# Editing a nanobody against RsfS

The target is RsfS, a bacterial ribosomal silencing factor that keeps the two ribosomal subunits from joining. The site is a largely hydrophobic strand surface, including Phe41, Trp81, Val83 and His92, with acidic Glu74 and Asp85 and neighboring loops and helix.

Target sequence: MYVIMTSRTLARKLAKVIVDHKGQDIVVLDFRKHSGFTDFFVICSGTSDRHVKAITDALDEELIKLKEKPIGREGYSLGHWSVLDYGNVVVHIFHALERKYYRLDQLWYDIPRISFKDITV

Starting nanobody: QVQLQESGGGLVMTGGSLRLSCAVSGRTFSIKTVAWFRQAPGKEREFVSGMILMLGLRYSADSVKDRFTISRDKTKNTVYLQMNSLKPEDTAVYYCAAAPGFLVDSVYDESKYDYWGQGTQVTVSS

Structure prediction before any mutation:
């Protein structure tokens, strides 16, 4: 039996993968006091549809190594907005232009961010 | 597991308004997307409006986007469809549907929805 990592630890590990793959505008949102649906969003941007797909592929590989089973995936083929839903952590990988178009940063403006600066070492 | 119950349908005059409700019960924590579909007599069922609940992101068919607004009440696990400026062409049975996924690209696709209500009739008279 493996010890299951916390949702916070998972979110931070996935942020590390995004950093390593040159994802931009990385934000980790802490929903633990604001939602019963999930604990964390991990959000980033890619510079092209291929970059969005590459980040998604890297995250998928890491999640397989961690033995995390997805609840759902959406949006991969177009590379505009890729979603990896792992229940207590949800990853959103946006093409940078689509991110501005949806104005989702305004929606999450009051949700606490968590630090991952130590991951970028 | 998840049950959906629509209410709020009825008869209304052209130009009137109705608000449909979709009460979501059961294992509601698993539901990420809720949408309204409608089916007029002799026609295929069509997407009306949908919402990705946590994101608050709303989608509407072009034919209704200026008249219908989807919303939710987090405390009651209820999703609403506010229908304004109703036209006879809006006459249909309206269905609430729910999915466990974030349907960011496929909100309009009825095949992606696992749970469906029984429907509520809306009739718009001249």
């Amino acid at each position: 039996m493996y010890v299951i990592m916390t949702s916070r630890t998972l979110a931070r590990k996935l942020a590390k993968v995004i950093v390593d793959h040159k994802g931009q505008d990385i934000v980790v949102l802490d929903f633990r006091k604001h939602s019963g649906f999930t604990d964390f969003f991990v959000i980033c941007s890619g510079t092209s549809d291929r970059h969005v797909k590459a980040i998604t592929d890297a995250l998928d590989e890491e999640l397989i190594k961690l033995k995390e089973k997805p609840i759902g995936r959406e949006g991969y083929s177009l590379g505009h907005w890729s979603v990896l839903d792992y229940g207590n952590v949800v990853v959103h990988i946006f093409h940078a232009l689509e991110r501005k178009y949806y104005r989702l940063d305004q929606l999450w403006y009051d949700i606490p961010r968590i630090s991952f600066k130590d991951i970028t070492v | 597991q998840v049950q959906l119950q629509e209410s709020g349908g009825g008869l209304v005059m052209t130009g009137g308004s109705l608000r449909l409700s979709c009460a979501v019960s059961g294992r509601t924590f698993s539901i990420k997307t809720v949408a309204w579909f409608r089916q007029a007599p002799g026609k295929e069922r069509e997407f009306v409006s949908g919402m990705i609940l946590m994101l608050g992101l709303r989608y509407s068919a072009d034919s209704v986007k200026d008249r219908f607004t989807i919303s939710r009440d987090k405390t009651k696990n209820t999703v609403y469809l506010q229908m304004n400026s109703l036209k006879p062409e809006d006459t249909a049975v309206y269905y609430c549907a729910a999915a466990p996924g974030f349907l960011v690209d496929s909100v309009y696709d009825e095949s992606k929805y696992d749970y469906w209500g029984q429907g509520t009739q809306v009739t718009v008279s001249s």

Every structure and change in binding here is predicted, not measured. Residues are numbered sequentially along each chain, without an antibody numbering scheme. Each candidate is compared with the parent sequence, the best design so far. The starting nanobody has no reliable modelled pose.

## 1. P100F

Taken on its own, P100F appears to be binding-neutral in the prediction. With either proline or phenylalanine at this CDR3 position, the nanobody finds no convincing placement, so there are no contacts to interpret. The edit is dropped.

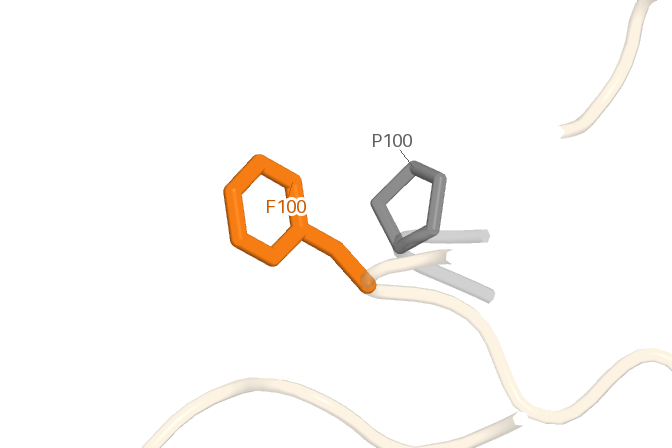
P100F, with the old side chain gray and the new one orange; target residues, blue in these close-ups, are too distant to be drawn here. These views use one predicted model apiece and draw its polar contacts as dashes; only those that persist from model to model count as bonds in the text.

## 2. V104H

Once V104H is introduced, the predicted interaction strengthens greatly. A defined pose emerges, with CDR3's His104 resting against the target's Glu74, Trp81 and Val83. Its backbone hydrogen-bonds to Glu74, and its side chain to the backbone of Trp81. Valine's side chain cannot form hydrogen bonds, which may explain the difference. This becomes the parent sequence.

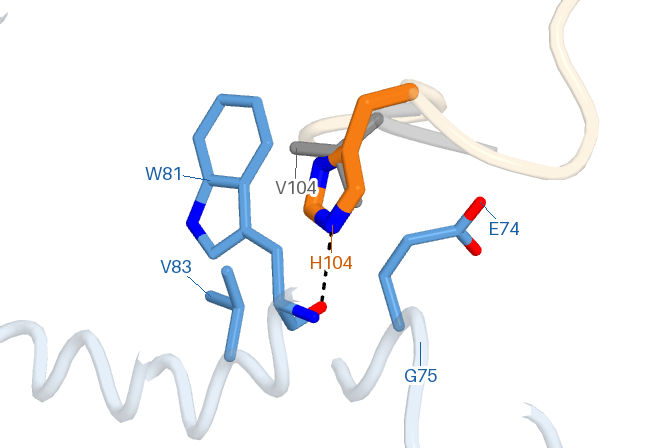
V104H beside target Glu74, Gly75, Trp81 and Val83.

## 3. F102Y

Introduce F102Y and what you get is a decline in predicted binding. In CDR3, Phe102 touches the target's Phe41, Val90 and His92, while tyrosine touches Val83 and Val90. The binder's His104 also loses its backbone bond to Glu74, suggesting that the added hydroxyl unsettles this particular pose. Phenylalanine stays.

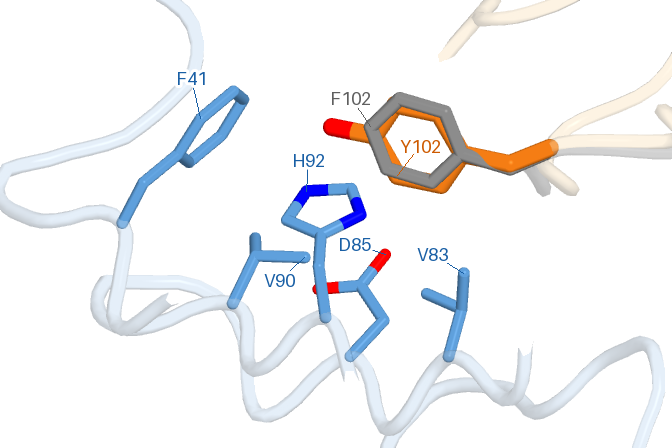
F102Y with target Phe41, Val83, Asp85, Val90 and His92.

## 4. H104I

By itself, H104I appears to disfavor binding in the model. Isoleucine keeps the packing against the target's Glu74, Trp81 and Val83 but loses the hydrogen bonds. The binder's Asp105 bonds to the target's Gly75 backbone and escapes the like charge of Glu74, apparently without compensating. Histidine stays.

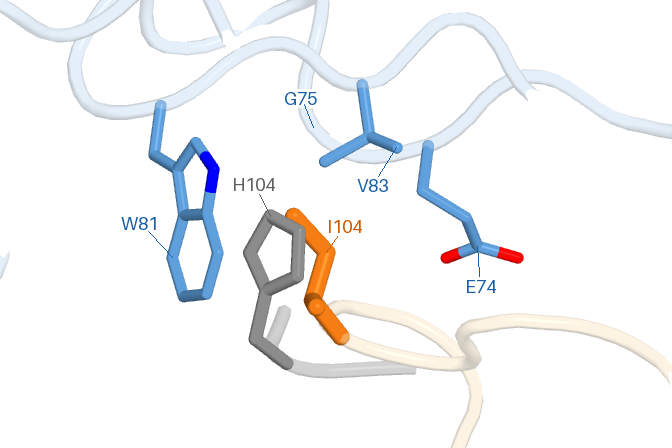
H104I among target Glu74, Gly75, Trp81 and Val83.

## 5. L103Y

With L103Y in place, the predicted interaction weakens. CDR3's Leu103 only grazes the target's Glu74, and tyrosine lies more fully against it. Meanwhile the binder's Phe102 trades His92 for Val83 on the target. These contacts offer no clear explanation, and the edit is dropped.

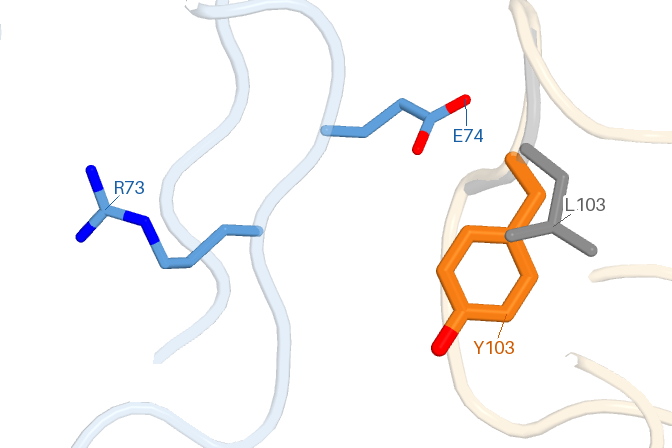
L103Y near target Arg73 and Glu74.

## 6. L55I and S106R

Introduce L55I with S106R and predicted binding declines. In CDR2, Ile55 meets the target's Trp81 and Trp108 as leucine does. In CDR3, Arg106 replaces serine's hydrogen bonds to the target's Glu74 with a salt bridge, and the backbones of binder His104 and Asp105 lose their bonds to that glutamate. The network may be worth more than the charge pair, though neither edit is isolated. Both are dropped.

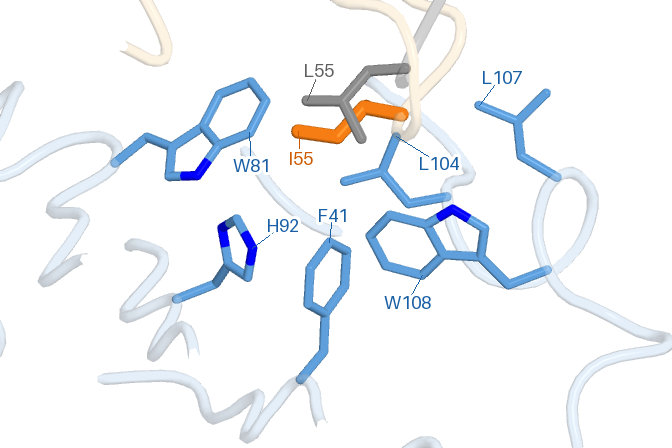
L55I with target Phe41, Trp81, His92, Leu104, Leu107 and Trp108.

## 7. L57A

Taken on its own, L57A appears to favor binding in the prediction. This CDR2 position still touches the target's Trp81 and Tyr102. The binder's Ile52 now reaches Trp81, its Phe102 reaches Val83, and its Asp105 no longer crowds Glu74. A smaller side chain may let the loops settle more comfortably. L57A joins the parent sequence.

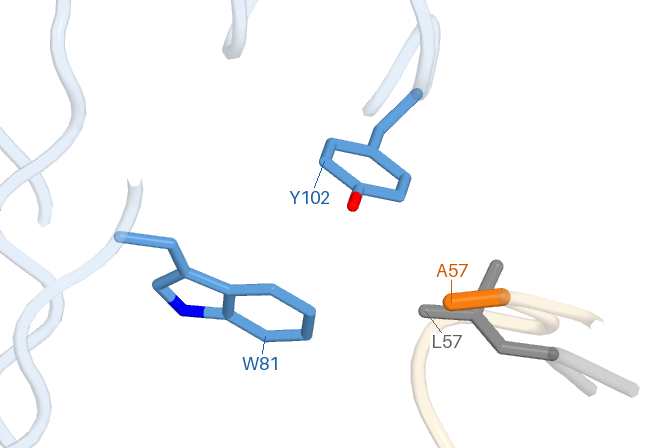
L57A beside target Trp81 and Tyr102.

## 8. L103I and H104I

Once L103I and H104I are introduced, the predicted interaction weakens sharply. No dependable pose remains to compare with Leu103's light touch on the target's Glu74 or His104's bonds and packing. Losing histidine's polar ring plausibly contributes, but the edits cannot be separated here. Neither is kept.

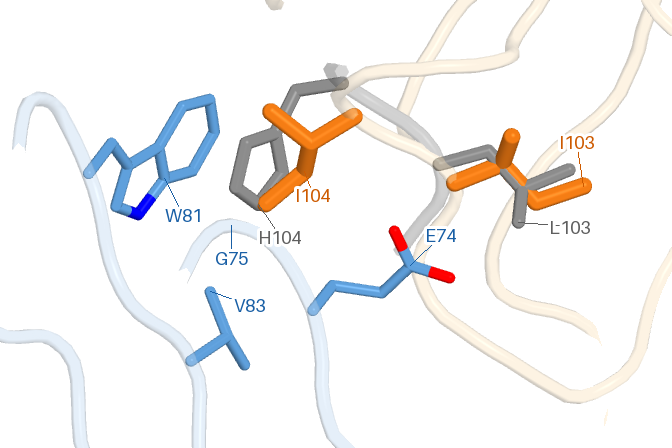
H104I and L103I with target Glu74, Gly75, Trp81 and Val83.

## 9. H104I

Introduce H104I alone, now alongside Ala57, and you get a large decline in predicted binding. Isoleucine retains the packing and the backbone bond to the target's Glu74, but cannot bond to Trp81's backbone. The binder's Ser106 also loses its backbone bond to Glu74. Packing alone again seems insufficient, and histidine stays.

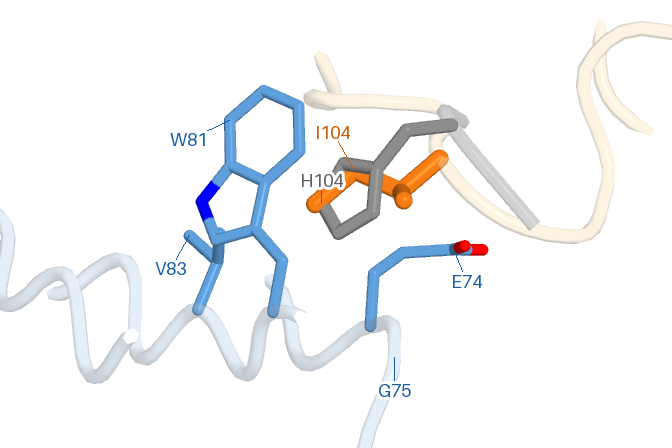
H104I against target Glu74, Gly75, Trp81 and Val83.

## 10. A57G and D105N

Taken together, A57G and D105N appear to disfavor binding strongly in the model. In the parent sequence, Ala57 touches the target's Trp81 and Tyr102, while Asp105 bonds through its backbone to Glu74 and rests on Gly75 and Leu78. The candidate has no trustworthy pose. Glycine's flexibility or the lost charge could be responsible, and both edits are dropped.

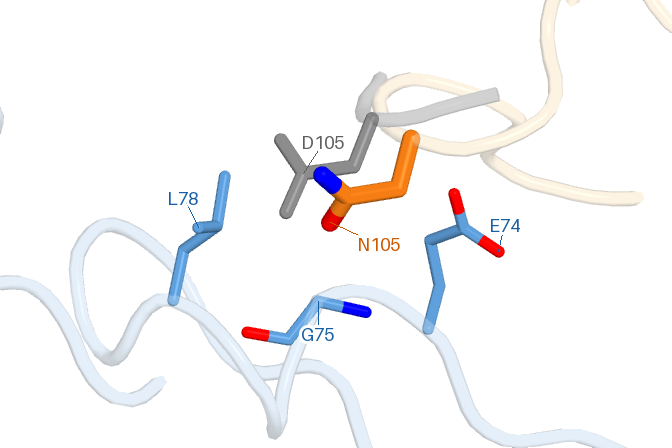
D105N with target Glu74, Gly75 and Leu78.

## 11. F102Y

Once F102Y is introduced into this parent sequence, the predicted interaction persists essentially unaltered. Both rings contact the target's Val83, Val90 and His92. The hydroxyl's earlier cost therefore seems to depend on the surrounding pose. With no gain, phenylalanine stays.

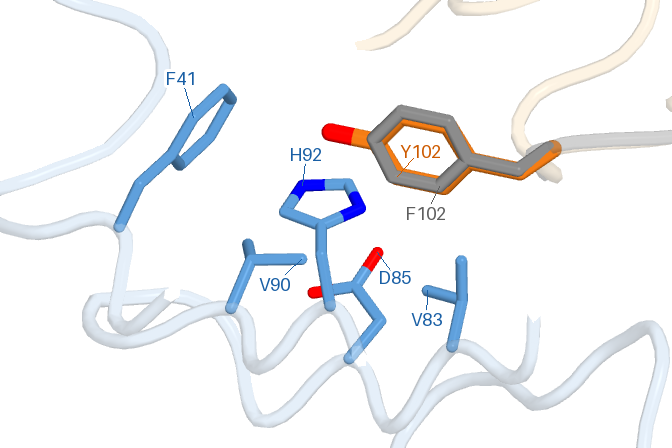
F102Y beside target Phe41, Val83, Asp85, Val90 and His92.

## 12. F29H and I52Y

Introduce F29H with I52Y and predicted binding falls steeply. CDR1's Phe29 lies against the target's Phe37, whereas histidine only brushes it and Gly36. CDR2's Tyr52 keeps contact with Trp81, but the binder's Phe102 loses His92 and its His104 loses Val83. Tyrosine's bulk may displace the loops, although either edit could be responsible. Neither is kept.

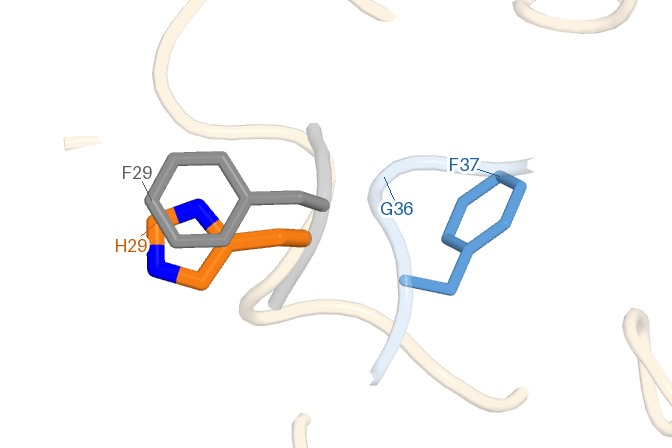
F29H near target Gly36 and Phe37, with the old binder laid onto the new pose.

## 13. I52V and D105N

As a pair, I52V and D105N appear to disfavor binding in the prediction. The shorter Val52 hardly reaches the target's Trp81. Asn105 keeps the backbone bond to Glu74 but gives up packing on Gly75 and Leu78. Either loss could matter, and both edits are dropped.

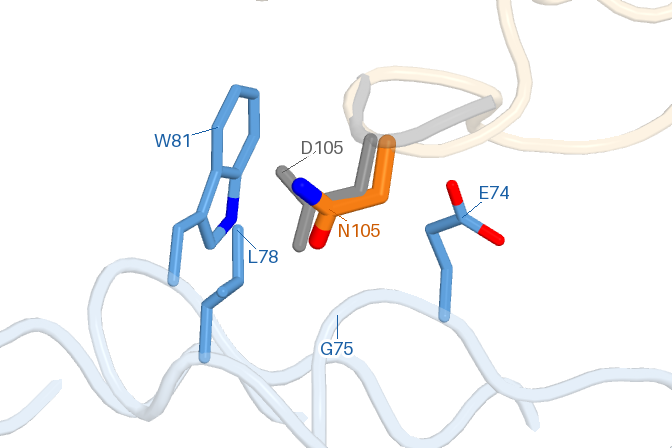
D105N with target Glu74, Gly75, Leu78 and Trp81.

## 14. L55F and F102Y

Once L55F and F102Y are introduced, the predicted interaction strengthens. The binder's Leu55 touches the target's Trp81, His92 and Trp108; phenylalanine keeps these and adds Phe41, Phe94 and Leu104. The binder's Tyr102 preserves the contacts of Phe102. Since F102Y alone is neutral on this parent sequence, the gain probably comes from Phe55 filling an aromatic pocket. Both edits carry forward.

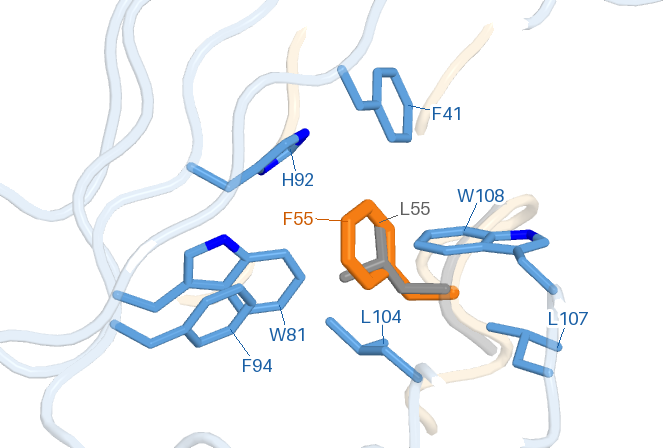
L55F among target Phe41, Trp81, His92, Phe94, Leu104, Leu107 and Trp108.

## 15. F29S and H104T

Introduce F29S with H104T and you get no real shift in predicted binding. Ser29 exchanges packing on the target's Phe37 for a hydrogen bond to Gly36's backbone. Thr104 loses packing on Glu74 and Val83, and the binder's Lys32 loses its salt bridge to Asp85. Unlike isoleucine, however, threonine keeps the bond to Trp81's backbone, which may be why the pair is tolerated. The parent sequence stands.

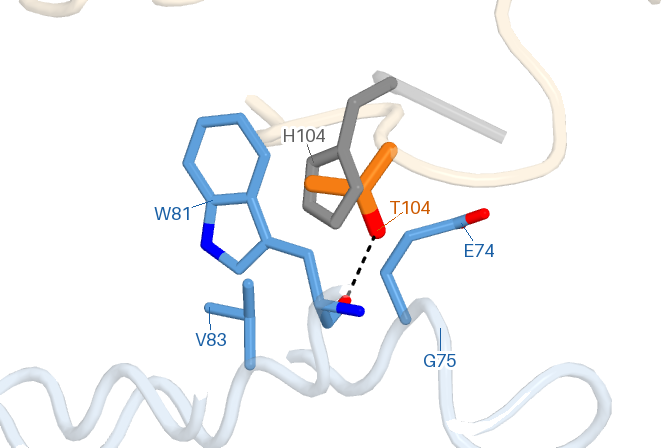
H104T with target Glu74, Gly75, Trp81 and Val83.

## 16. F29I

Taken on its own, F29I appears to be binding-neutral in the model. Isoleucine keeps phenylalanine's contact with the target's Phe37 and adds Gly36, so an aromatic ring seems unnecessary here. The edit is not kept.

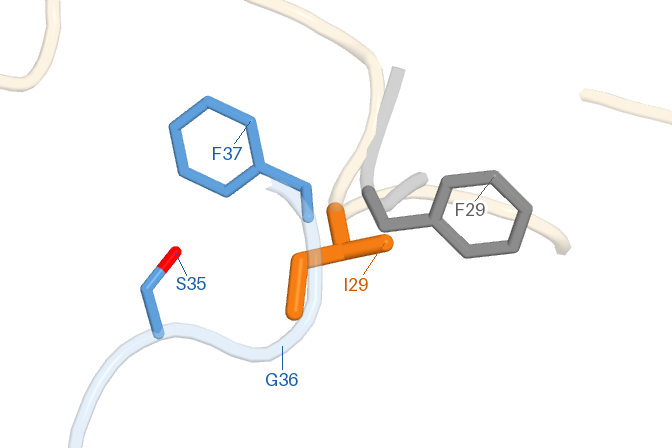
F29I beside target Ser35, Gly36 and Phe37.

## What this target wants

The best design is candidate 14, carrying L55F, L57A, F102Y and V104H. Its predicted binding is far better than the start's, with moderate confidence in the interface.

Final sequence: QVQLQESGGGLVMTGGSLRLSCAVSGRTFSIKTVAWFRQAPGKEREFVSGMILMFGARYSADSVKDRFTISRDKTKNTVYLQMNSLKPEDTAVYYCAAAPGYLHDSVYDESKYDYWGQGTQVTVSS

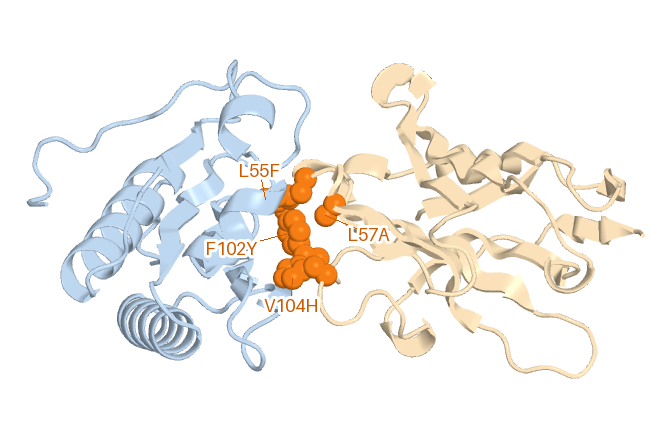
The final complex, with the target pale blue, the binder pale orange and side chains that differ from the start as orange spheres.

In CDR2, the predictions favor phenylalanine at 55, filling the pocket around the target's Phe41, Trp81 and Trp108, and a small alanine at 57. The binder's Met54 adds packing on Phe31 and Phe41. In CDR1, Lys32 pairs with the target's Asp85, while position 29 seems more forgiving.

In CDR3, they favor an aromatic ring at 102, over the target's Val83, Val90 and His92, and a side chain at 104 that can hydrogen-bond to Trp81's backbone. Histidine is best supported there, with threonine tolerated in one paired edit. The binder's Asp105 and Ser106 hold the target's Glu74 through hydrogen bonds.

The predictions argue against valine or isoleucine at binder position 104 and tyrosine at 103. Changes to Ile52, Asp105 or Ser106, and glycine at 57, also fare poorly, though only ever in pairs, so their individual costs remain uncertain.